The target is dihydrofolate reductase from Cytophagales, and the binder is a 63-residue miniprotein.

Target sequence: MKITAIVAVDKNGAMGVENRLLCHLPDDLKFFKERTLGKTVIMGRRTFESIGKPLPNRYNIILTRQSTYEVDNCLIKHSIPECIDTLETLRGKDEEVFIIGGASIFEQTLAKWDKIILTVIDHEFTEADAFFPNFEAIYNNNSKGGGWNSKKLLLNHTIDERHKYSYSVYEICRDRRYTSKQSQIRQFQFI
Starting binder sequence: SIREAAAEALRRDLGVDDLELLKAVKEPRGWALIVEINGEPSFLQIKNTRLSEDARRFLAEFA

Folding the sequences together gives this model.
């Protein structure tokens, strides 16, 4: 099972303010849809409530500690192992699964990510209050970054009528040979 | 088929005309399913308390 985080951040790794996105980037939302369509997405309760409904044409999981939380057309799970166990049975062991936020969910799942699809907005939002974990180490691909040693530019997007800011999208992959996380992942990805 | 029997029972219990059942996993108090509703694939989590005896029986046999 491949676990991919997908997120948009500013120059400093900021993701949002007061449970809202930093800005409106309709072509990045289209890219997000294209990459996640037909796939499983995992999100926190606050992120789900901000979206307002399950993402159409995707398999939606809401991760929450609230034991009585229910939403039609979603699975409600209470831990990452529970998510993985269910997904292996329902979707298969070779499925790509997307972590789509918020900050707490990114923090809880960081150790399990295999890939990051990272949109970086050419602006600094000083009012931001939510941040992507380990942004500097991951983005700069340094030795303290936990094996995030591959960064590929997927696209650049210029300012236009619908986009106040330019942005770039990267694919960042982890080499698990650098950390003890490989033993945890083998145990978790039991074959 | 048992798949179609389960799907028909689910359609009745949920009030949905166009539902296809693809997969089912038993949970302690219900079911986690893959369904298609009007051609759109999705997860469905449903408690036993929302299911008829027929739906529960057919799901158990299908799973």
């Amino acid at each position: 099972m491949k676990i991919t985080a997908i997120v948009a951040v500013d120059k400093n790794g900021a993701m949002g303010v007061e449970n809202r996105l930093l800005c409106h980037l309709p072509d990045d939302l289209k890219f997000f849809k294209e990459r996640t369509l037909g796939k499983t997405v995992i999100m926190g309760r606050r992120t789900f409530e901000s979206i307002g409904k399950p993402l159409p044409n995707r398999y939606n999981i809401i991760l929450t500690r609230q034991s009585t939380y229910e939403v039609d057309n979603c699975l409600i799970k209470h831990s990452i192992p529970e998510c993985i166990d269910t997904l292996e049975t329902l979707r298969g062991k070779d499925e790509e699964v997307f972590i789509i936020g918020g900050a707490s969910i990114f923090e809880q799942t960081l150790a399990k990510w295999d890939k990051i699809i990272l949109t970086v907005i050419d602006h600094e939002f000083t009012e931001a209050d939510a941040f992507f974990p380990n942004f500097e180490a991951i983005y700069n691909n340094n030795s303290k970054g936990g094996g995030w040693n591959s960064k590929k530019l997927l696209l650049n997007h210029t300012i236009d009528e619908r986009h106040k800011y330019s942005y770039s999208v990267y694919e960042i992959c982890r080499d698990r040979r650098y950390t003890s996380k490989q033993s945890q992942i083998r145990q978790f990805q039991f074959i | 088929s048992i798949r179609e029997a389960a799907a028909e029972a689910l359609r009745r219990d949920l009030g949905v005309d166009d539902l296809e059942l693809l997969k089912a996993v038993k949970e302690p108090r219900g079911w986690a399913l893959i369904v298609e509703i009007n051609g759109e694939p999705s997860f469905l989590q449903i408690k036993n308390t929302r299911l008829s005896e027929d739906a529960r029986r057919f799901l158990a046999e299908f799973a």

Every structure and outcome described here is computed by a structure prediction model, and no experiment has tested any of them.

Can the E40A variant out-bind the template, meaning the best design so far, which here is the starting design?

Result: No, it is predicted to fall short, so the template stays as it is. Glu40 sits on the binder's third strand, where it packs against the target's Pro56 and Asn57 and its side chain hydrogen-bonds to the backbone of Asn57. Ala40 keeps only a light touch on Asn57. The likely reason is that alanine's small, nonpolar side chain cannot make that hydrogen bond.

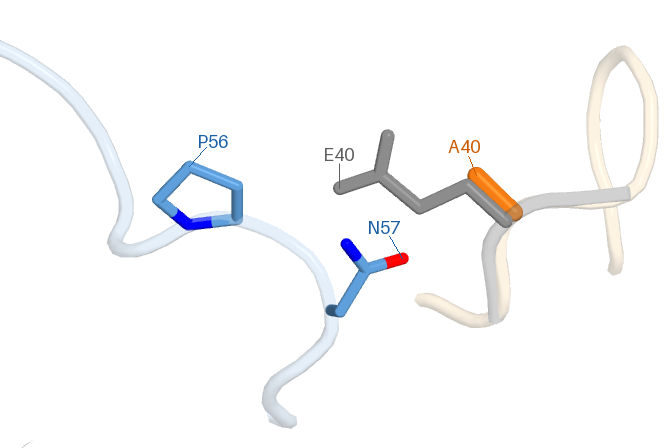
Close-up of E40A, with the old side chain in gray, the new one in orange and the target's Pro56 and Asn57 in blue. In every panel, a dashed line is a polar contact in that particular model; a bond that most other predictions lack is treated as absent in the text.

How does A24G+Q45E+R50A look for binding?

Result: Poor; binding is predicted to deteriorate, and none of the three mutations is kept. On strand 1, position 24 grazes the target's Leu90 before and after. On strand 3, Glu45 still hydrogen-bonds to the backbone of the target's Ile76 and packs on Leu75, but no longer packs on Ile76. In a loop, Arg50 loses its slight contact with the target's Asp72. Removing a positive charge near an acidic residue may contribute, but the three changes cannot be separated.

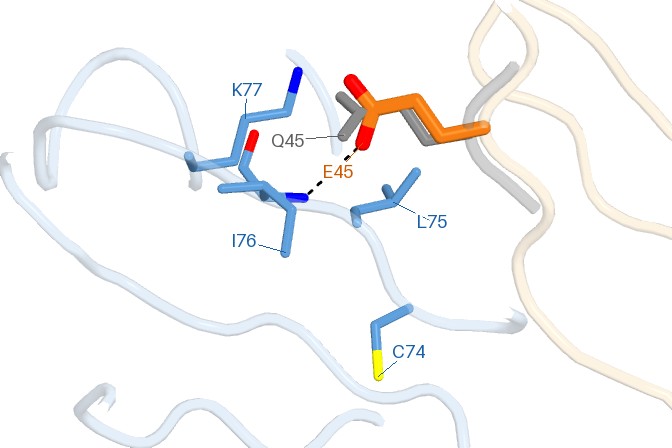
Close-up of Q45E beside the target's Cys74, Leu75, Ile76 and Lys77.

After V25K+L33V+S42N, how well does this binder bind?

Result: Probably about as well as before, so the template is unchanged. On strand 1, Val25 packs on the target's Thr89 and Leu90. Lys25 keeps both contacts, reaches Asp85 and Thr86 as well, and forms a salt bridge with Asp85. Residue 33 on strand 2 has no steady target contact in either form, and residue 42 on strand 3 only grazes the target's Tyr59 and Asn73. Phe43 loses its packing on the target's Thr40. The new salt bridge looks favorable, so something else in the set may be offsetting it.

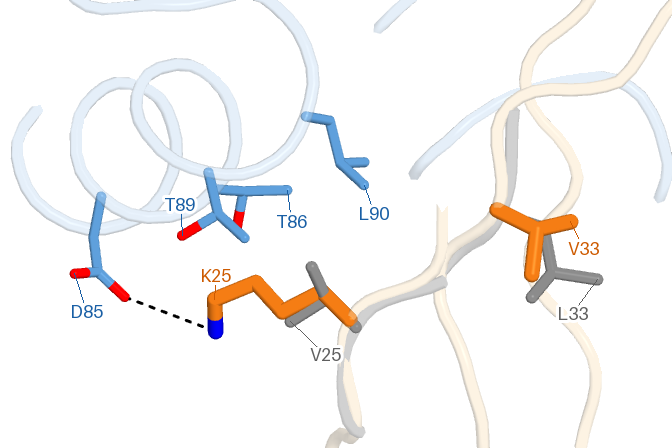
Close-up of V25K and L33V, with the target's Asp85, Thr86, Thr89 and Leu90.

Can the A32D+I37V+L44I variant out-bind the template?

Result: No, it is predicted to fall far short, and the template stands. On strand 2, Asp32 still packs on the target's Leu75 and even gains a salt bridge with Lys77. However, Val37 loses a faint contact with the target's Asn73, Ile44 on strand 3 no longer touches Cys74, and the binder's Glu27 now lies close to the target's Glu82, a pairing of like charges. That repulsion, along with a charge placed against greasy Leu75, may outweigh the new salt bridge, though no single mutation can be blamed.

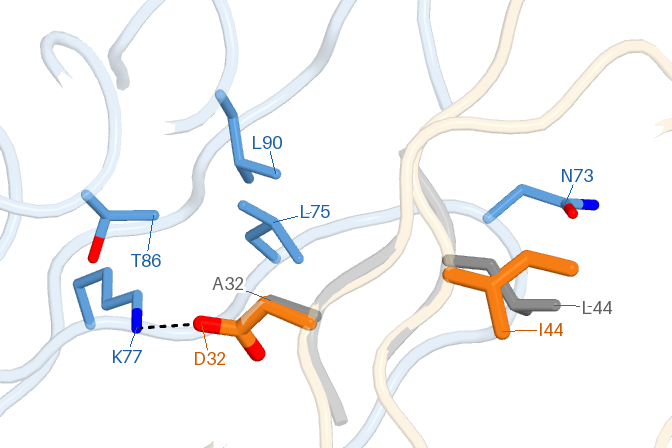
Close-up of A32D and L44I, with the target's Asn73, Leu75, Lys77, Thr86 and Leu90.

How does K23H+A24V+F43R look for binding?

Result: Very poor; binding is predicted to deteriorate badly, and the template is retained. The model no longer places the binder reliably, so the new contacts cannot be read. In the template, Lys23 packs on the target's Leu90, Ala24 grazes it, and Phe43 on strand 3 packs on Thr40, Tyr59, Asn60, Ile61, Leu75, Leu87, Leu90 and Arg91. Putting a charged arginine among so many hydrophobic side chains is a plausible cause, but the other two mutations may share in it.

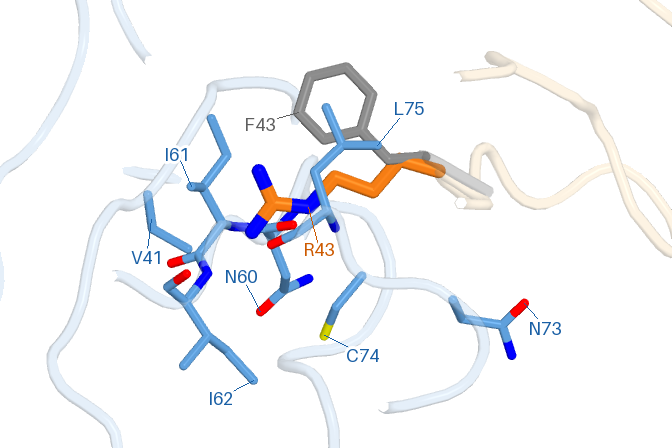
Close-up of F43R laid onto the earlier design's pose, near the target's Val41, Asn60, Ile61, Ile62, Asn73, Cys74 and Leu75.

After I34V+F43A+Q45V, how well does this binder bind?

Result: Probably much less well than before, and the template does not change. Again the predicted placement is unreliable. The template has Ile34 on strand 2 packing on the target's Tyr59 and Leu90, Phe43 at its broad hydrophobic contact, and Gln45 hydrogen-bonding to the backbone of Ile76. Alanine is too small to replace phenylalanine's contacts, and valine's side chain cannot hydrogen-bond as glutamine's does. Either loss could matter, and the design does not tell them apart.

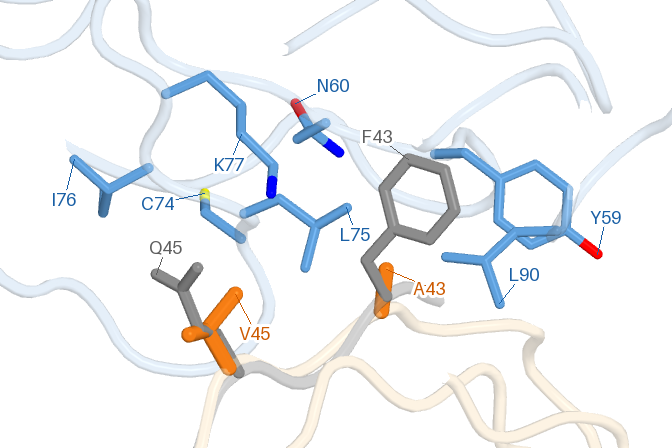
Close-up of F43A and Q45V laid onto the earlier design's pose, with the target's Tyr59, Asn60, Cys74, Leu75, Ile76, Lys77 and Leu90.

Can the V25K variant out-bind the template?

Result: Yes, it is predicted to, and V25K is carried forward into a new template. As in the earlier triple mutant, Lys25 packs on the target's Asp85, Thr86, Thr89 and Leu90 and forms a salt bridge with Asp85. Here the mutation stands alone, so the predicted gain belongs to it. Lysine's positive charge probably suits this acidic spot better than neutral valine does.

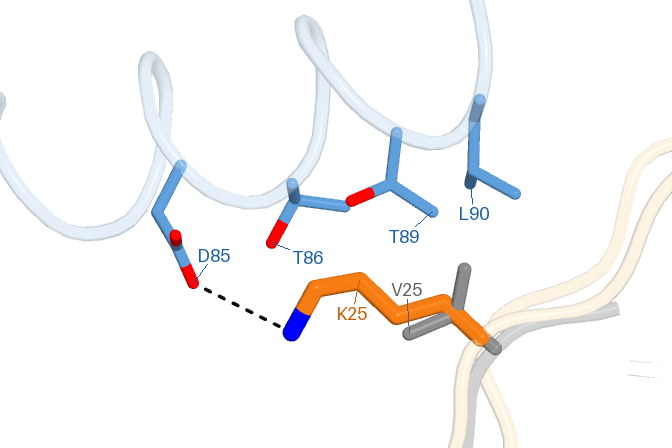
Close-up of V25K beside the target's Asp85, Thr86, Thr89 and Leu90.

How does K23R look for binding?

Result: Unremarkable, with binding predicted to be unchanged; the template keeps Lys23. In the current template this strand 1 residue only skims the target's Thr89 and Leu90, and arginine does the same. Lys47 loses its packing on the target's Glu70. Swapping one long, positively charged side chain for another changes little, which fits the result.

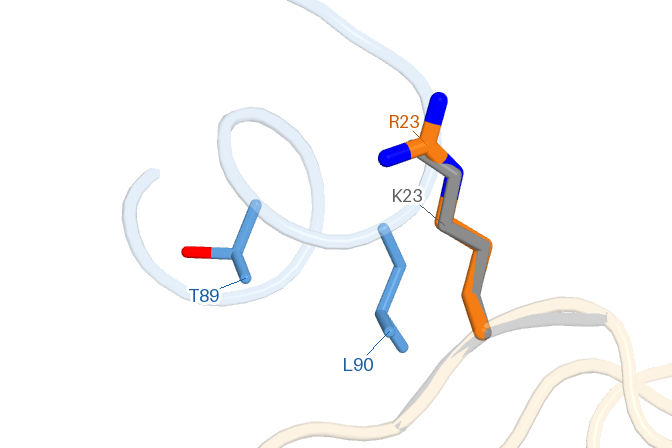
Close-up of K23R beside the target's Thr89 and Leu90.

After K23R+E40M+F43M, how well does this binder bind?

Result: Probably much less well than before, so the template stays. Arg23 packs on the target's Leu90 and hydrogen-bonds to the backbone of Thr89. Met40 packs on Pro56 but gives up Glu40's hydrogen bond to the backbone of Asn57. Met43 keeps Tyr59, Ile61, Leu75 and Arg91, gains a backbone-to-backbone hydrogen bond with Cys74, and loses Asn60, Leu87 and Leu90. K23R alone is predicted to be neutral, so suspicion falls on the other two mutations, where a hydrogen bond and part of the hydrophobic contact disappear.

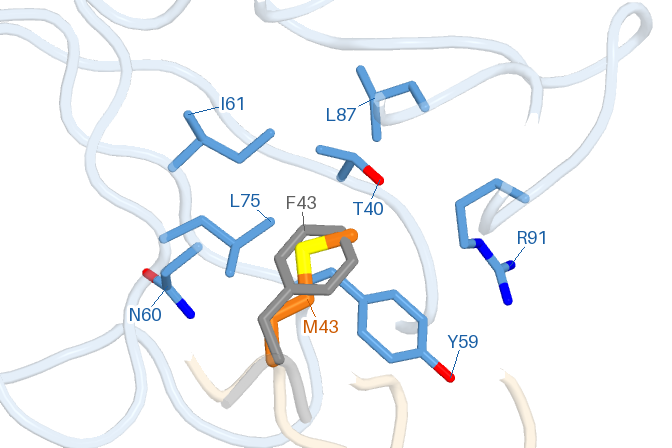
Close-up of F43M, with the target's Thr40, Tyr59, Asn60, Ile61, Leu75, Leu87 and Arg91.

Can the S42N variant out-bind the template?

Result: No, it is predicted to fall short, and Ser42 remains. This strand 3 residue grazes the target's Tyr59 and Asn73, and asparagine adds only a light touch on Arg58. The contacts do not explain the loss. It does suggest that S42N may have masked the benefit of V25K in the earlier triple mutant.

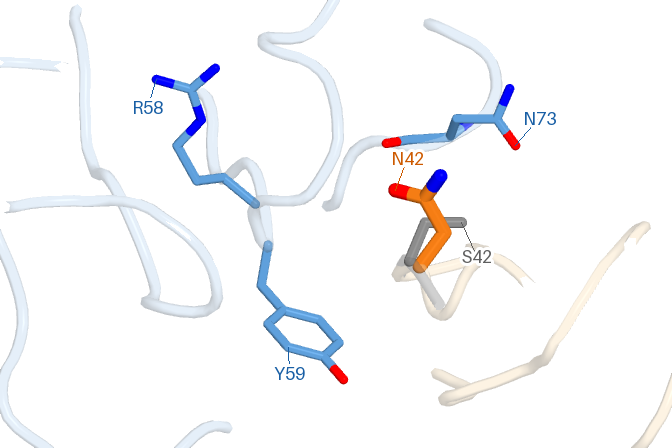
Close-up of S42N beside the target's Arg58, Tyr59 and Asn73.

How does E27L look for binding?

Result: Very poor; binding is predicted to deteriorate badly, and the template keeps Glu27. This loop residue forms a salt bridge with the target's Lys77, while Leu27 merely brushes that lysine. Lys25 gains a hydrogen bond to the target's Thr89, which evidently does not compensate. Since this is a single mutation, the likely cause is the loss of a negative charge opposite a positive one.

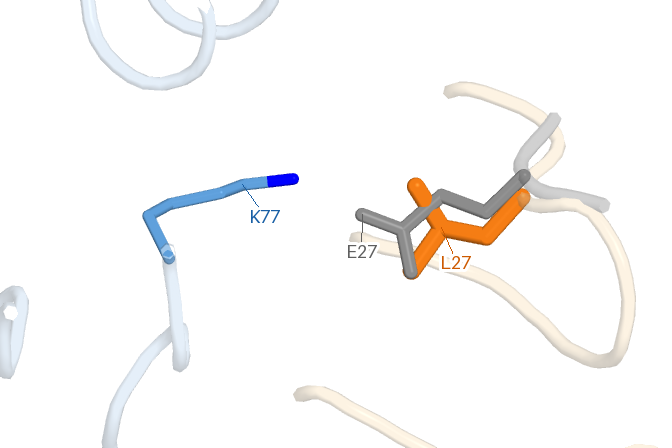
Close-up of E27L beside the target's Lys77.

After N48F, how well does this binder bind?

Result: Probably about as well as before, so the template is not replaced. Residue 48 lies in a loop and has no steady contact with the target as either asparagine or phenylalanine. A large hydrophobic side chain seems to bring nothing where it has no target surface to meet.

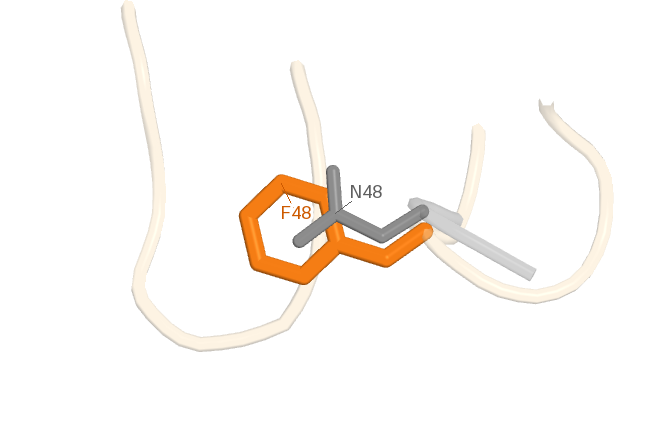
Close-up of N48F, with no target residue close enough to be drawn.

Can the I34A+N38D+E40A variant out-bind the template?

Result: Yes, and by a wide predicted margin; all three mutations join V25K in a new template. The contacts do not explain why. Ile34 packs on the target's Tyr59, Leu90 and Arg91, while Ala34 only skims the first two. Residue 38, in a loop, touches nothing steadily in either form. Ala40 gives up the hydrogen bond to the backbone of Asn57. In modest exchange, Pro41 now packs on Asn57 and Leu44 on Asn73, while Lys47 loses packing on Glu70. E40A alone is predicted to weaken the starting design, so the gain probably depends on the other mutations or on the combination.

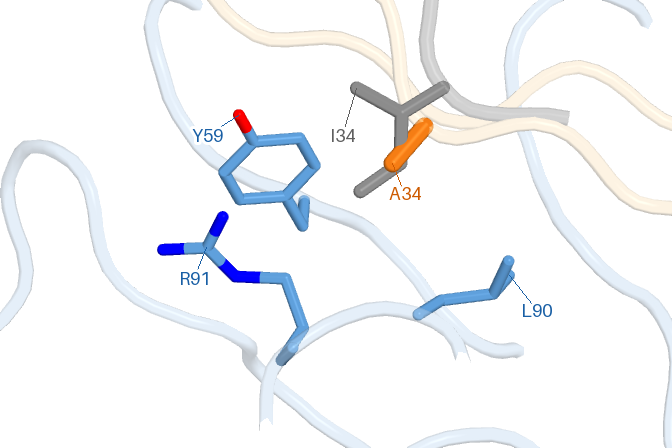
Close-up of I34A beside the target's Tyr59, Leu90 and Arg91.

How does K23L+S42E+F43W look for binding?

Result: Very poor; binding is predicted to deteriorate badly, and the template holds. The model loses a dependable placement for the binder. Until now Lys23 packs on the target's Leu90, Ser42 grazes Arg58, Tyr59 and Asn73, and Phe43 packs on Tyr59, Ile61, Leu75, Leu87, Leu90 and Arg91. Tryptophan is aromatic too, but larger, and may not fit the space phenylalanine fills. The other two mutations could also contribute.

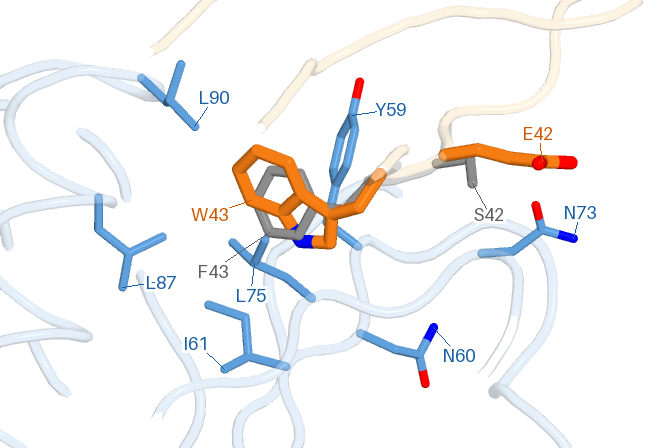
Close-up of F43W and S42E, with the target's Tyr59, Asn60, Ile61, Asn73, Leu75, Leu87 and Leu90.

After K23M, how well does this binder bind?

Result: Probably about as well as before, so Lys23 stays in the template. Methionine packs on the target's Leu90 just as lysine does, and Phe43 regains packing on Thr40. The charge at position 23 seems to matter little, perhaps because the contact is mainly with a hydrophobic leucine.

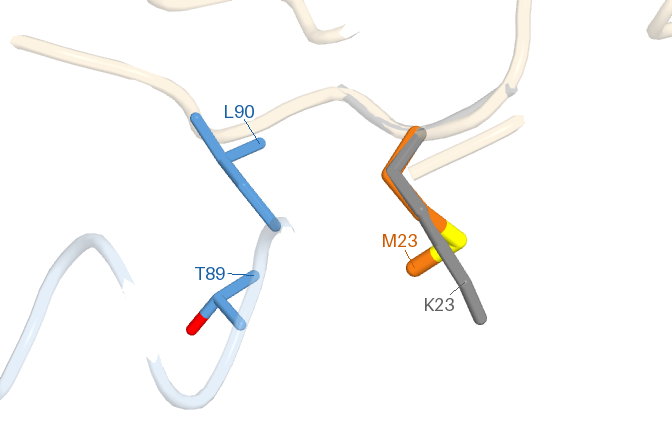
Close-up of K23M beside the target's Thr89 and Leu90.

Can the L22I variant out-bind the template?

Result: No, it is predicted to tie, and the template is unchanged. Residue 22 on strand 1 lightly touches the target's Tyr59 in both forms. Leucine and isoleucine are equally greasy and alike in size, so a neutral outcome is unsurprising.

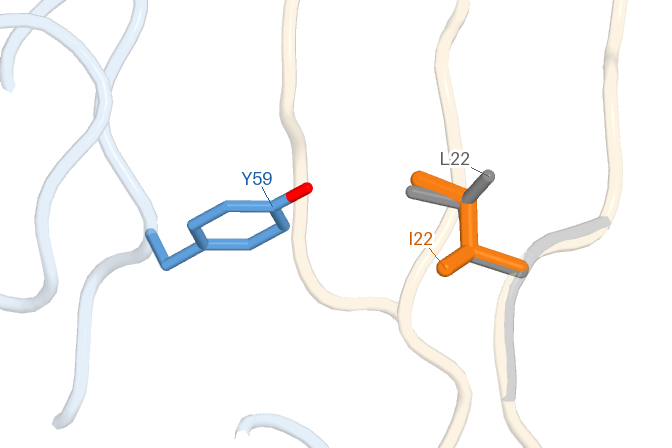
Close-up of L22I beside the target's Tyr59.

The best design overall is therefore the starting sequence with V25K+I34A+N38D+E40A, predicted to bind far better than the start.

Best binder sequence: SIREAAAEALRRDLGVDDLELLKAKKEPRGWALAVEIDGAPSFLQIKNTRLSEDARRFLAEFA

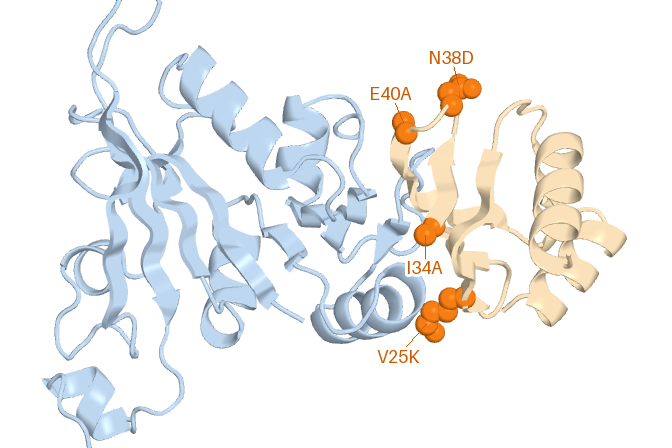
The whole final complex, with the target in pale blue, the binder in pale orange and the side chains that differ from the start as orange spheres.

What does this target want from a binder? The predictions favor phenylalanine at position 43, set among the target's Tyr59, Ile61, Leu75, Leu87 and Leu90. Arginine, alanine, methionine and tryptophan there all accompany large predicted losses, though always alongside other mutations.

They also favor matched charges at the edges: Lys25 facing the target's Asp85 and Glu27 facing Lys77, both supported by single mutations. Lys47 pairs with the target's Glu70, but is never varied.

Gln45, which hydrogen-bonds to the backbone of Ile76, looks worth keeping, although its replacements are tested only in groups. Small Ala32 against Leu75 also seems safer than aspartate, with the same caution. Ser42 is preferred over asparagine for reasons the contacts do not show.

Position 23 accepts lysine, arginine or methionine, and positions 22 and 48 tolerate the one change tried at each. Position 40 depends on context: alanine is predicted to hurt alone, yet belongs to the best combination with Ala34 and Asp38, whose separate effects remain unknown.

The predictions advise against breaking a salt bridge, disturbing Phe43, or judging a mutation only by the contacts it adds.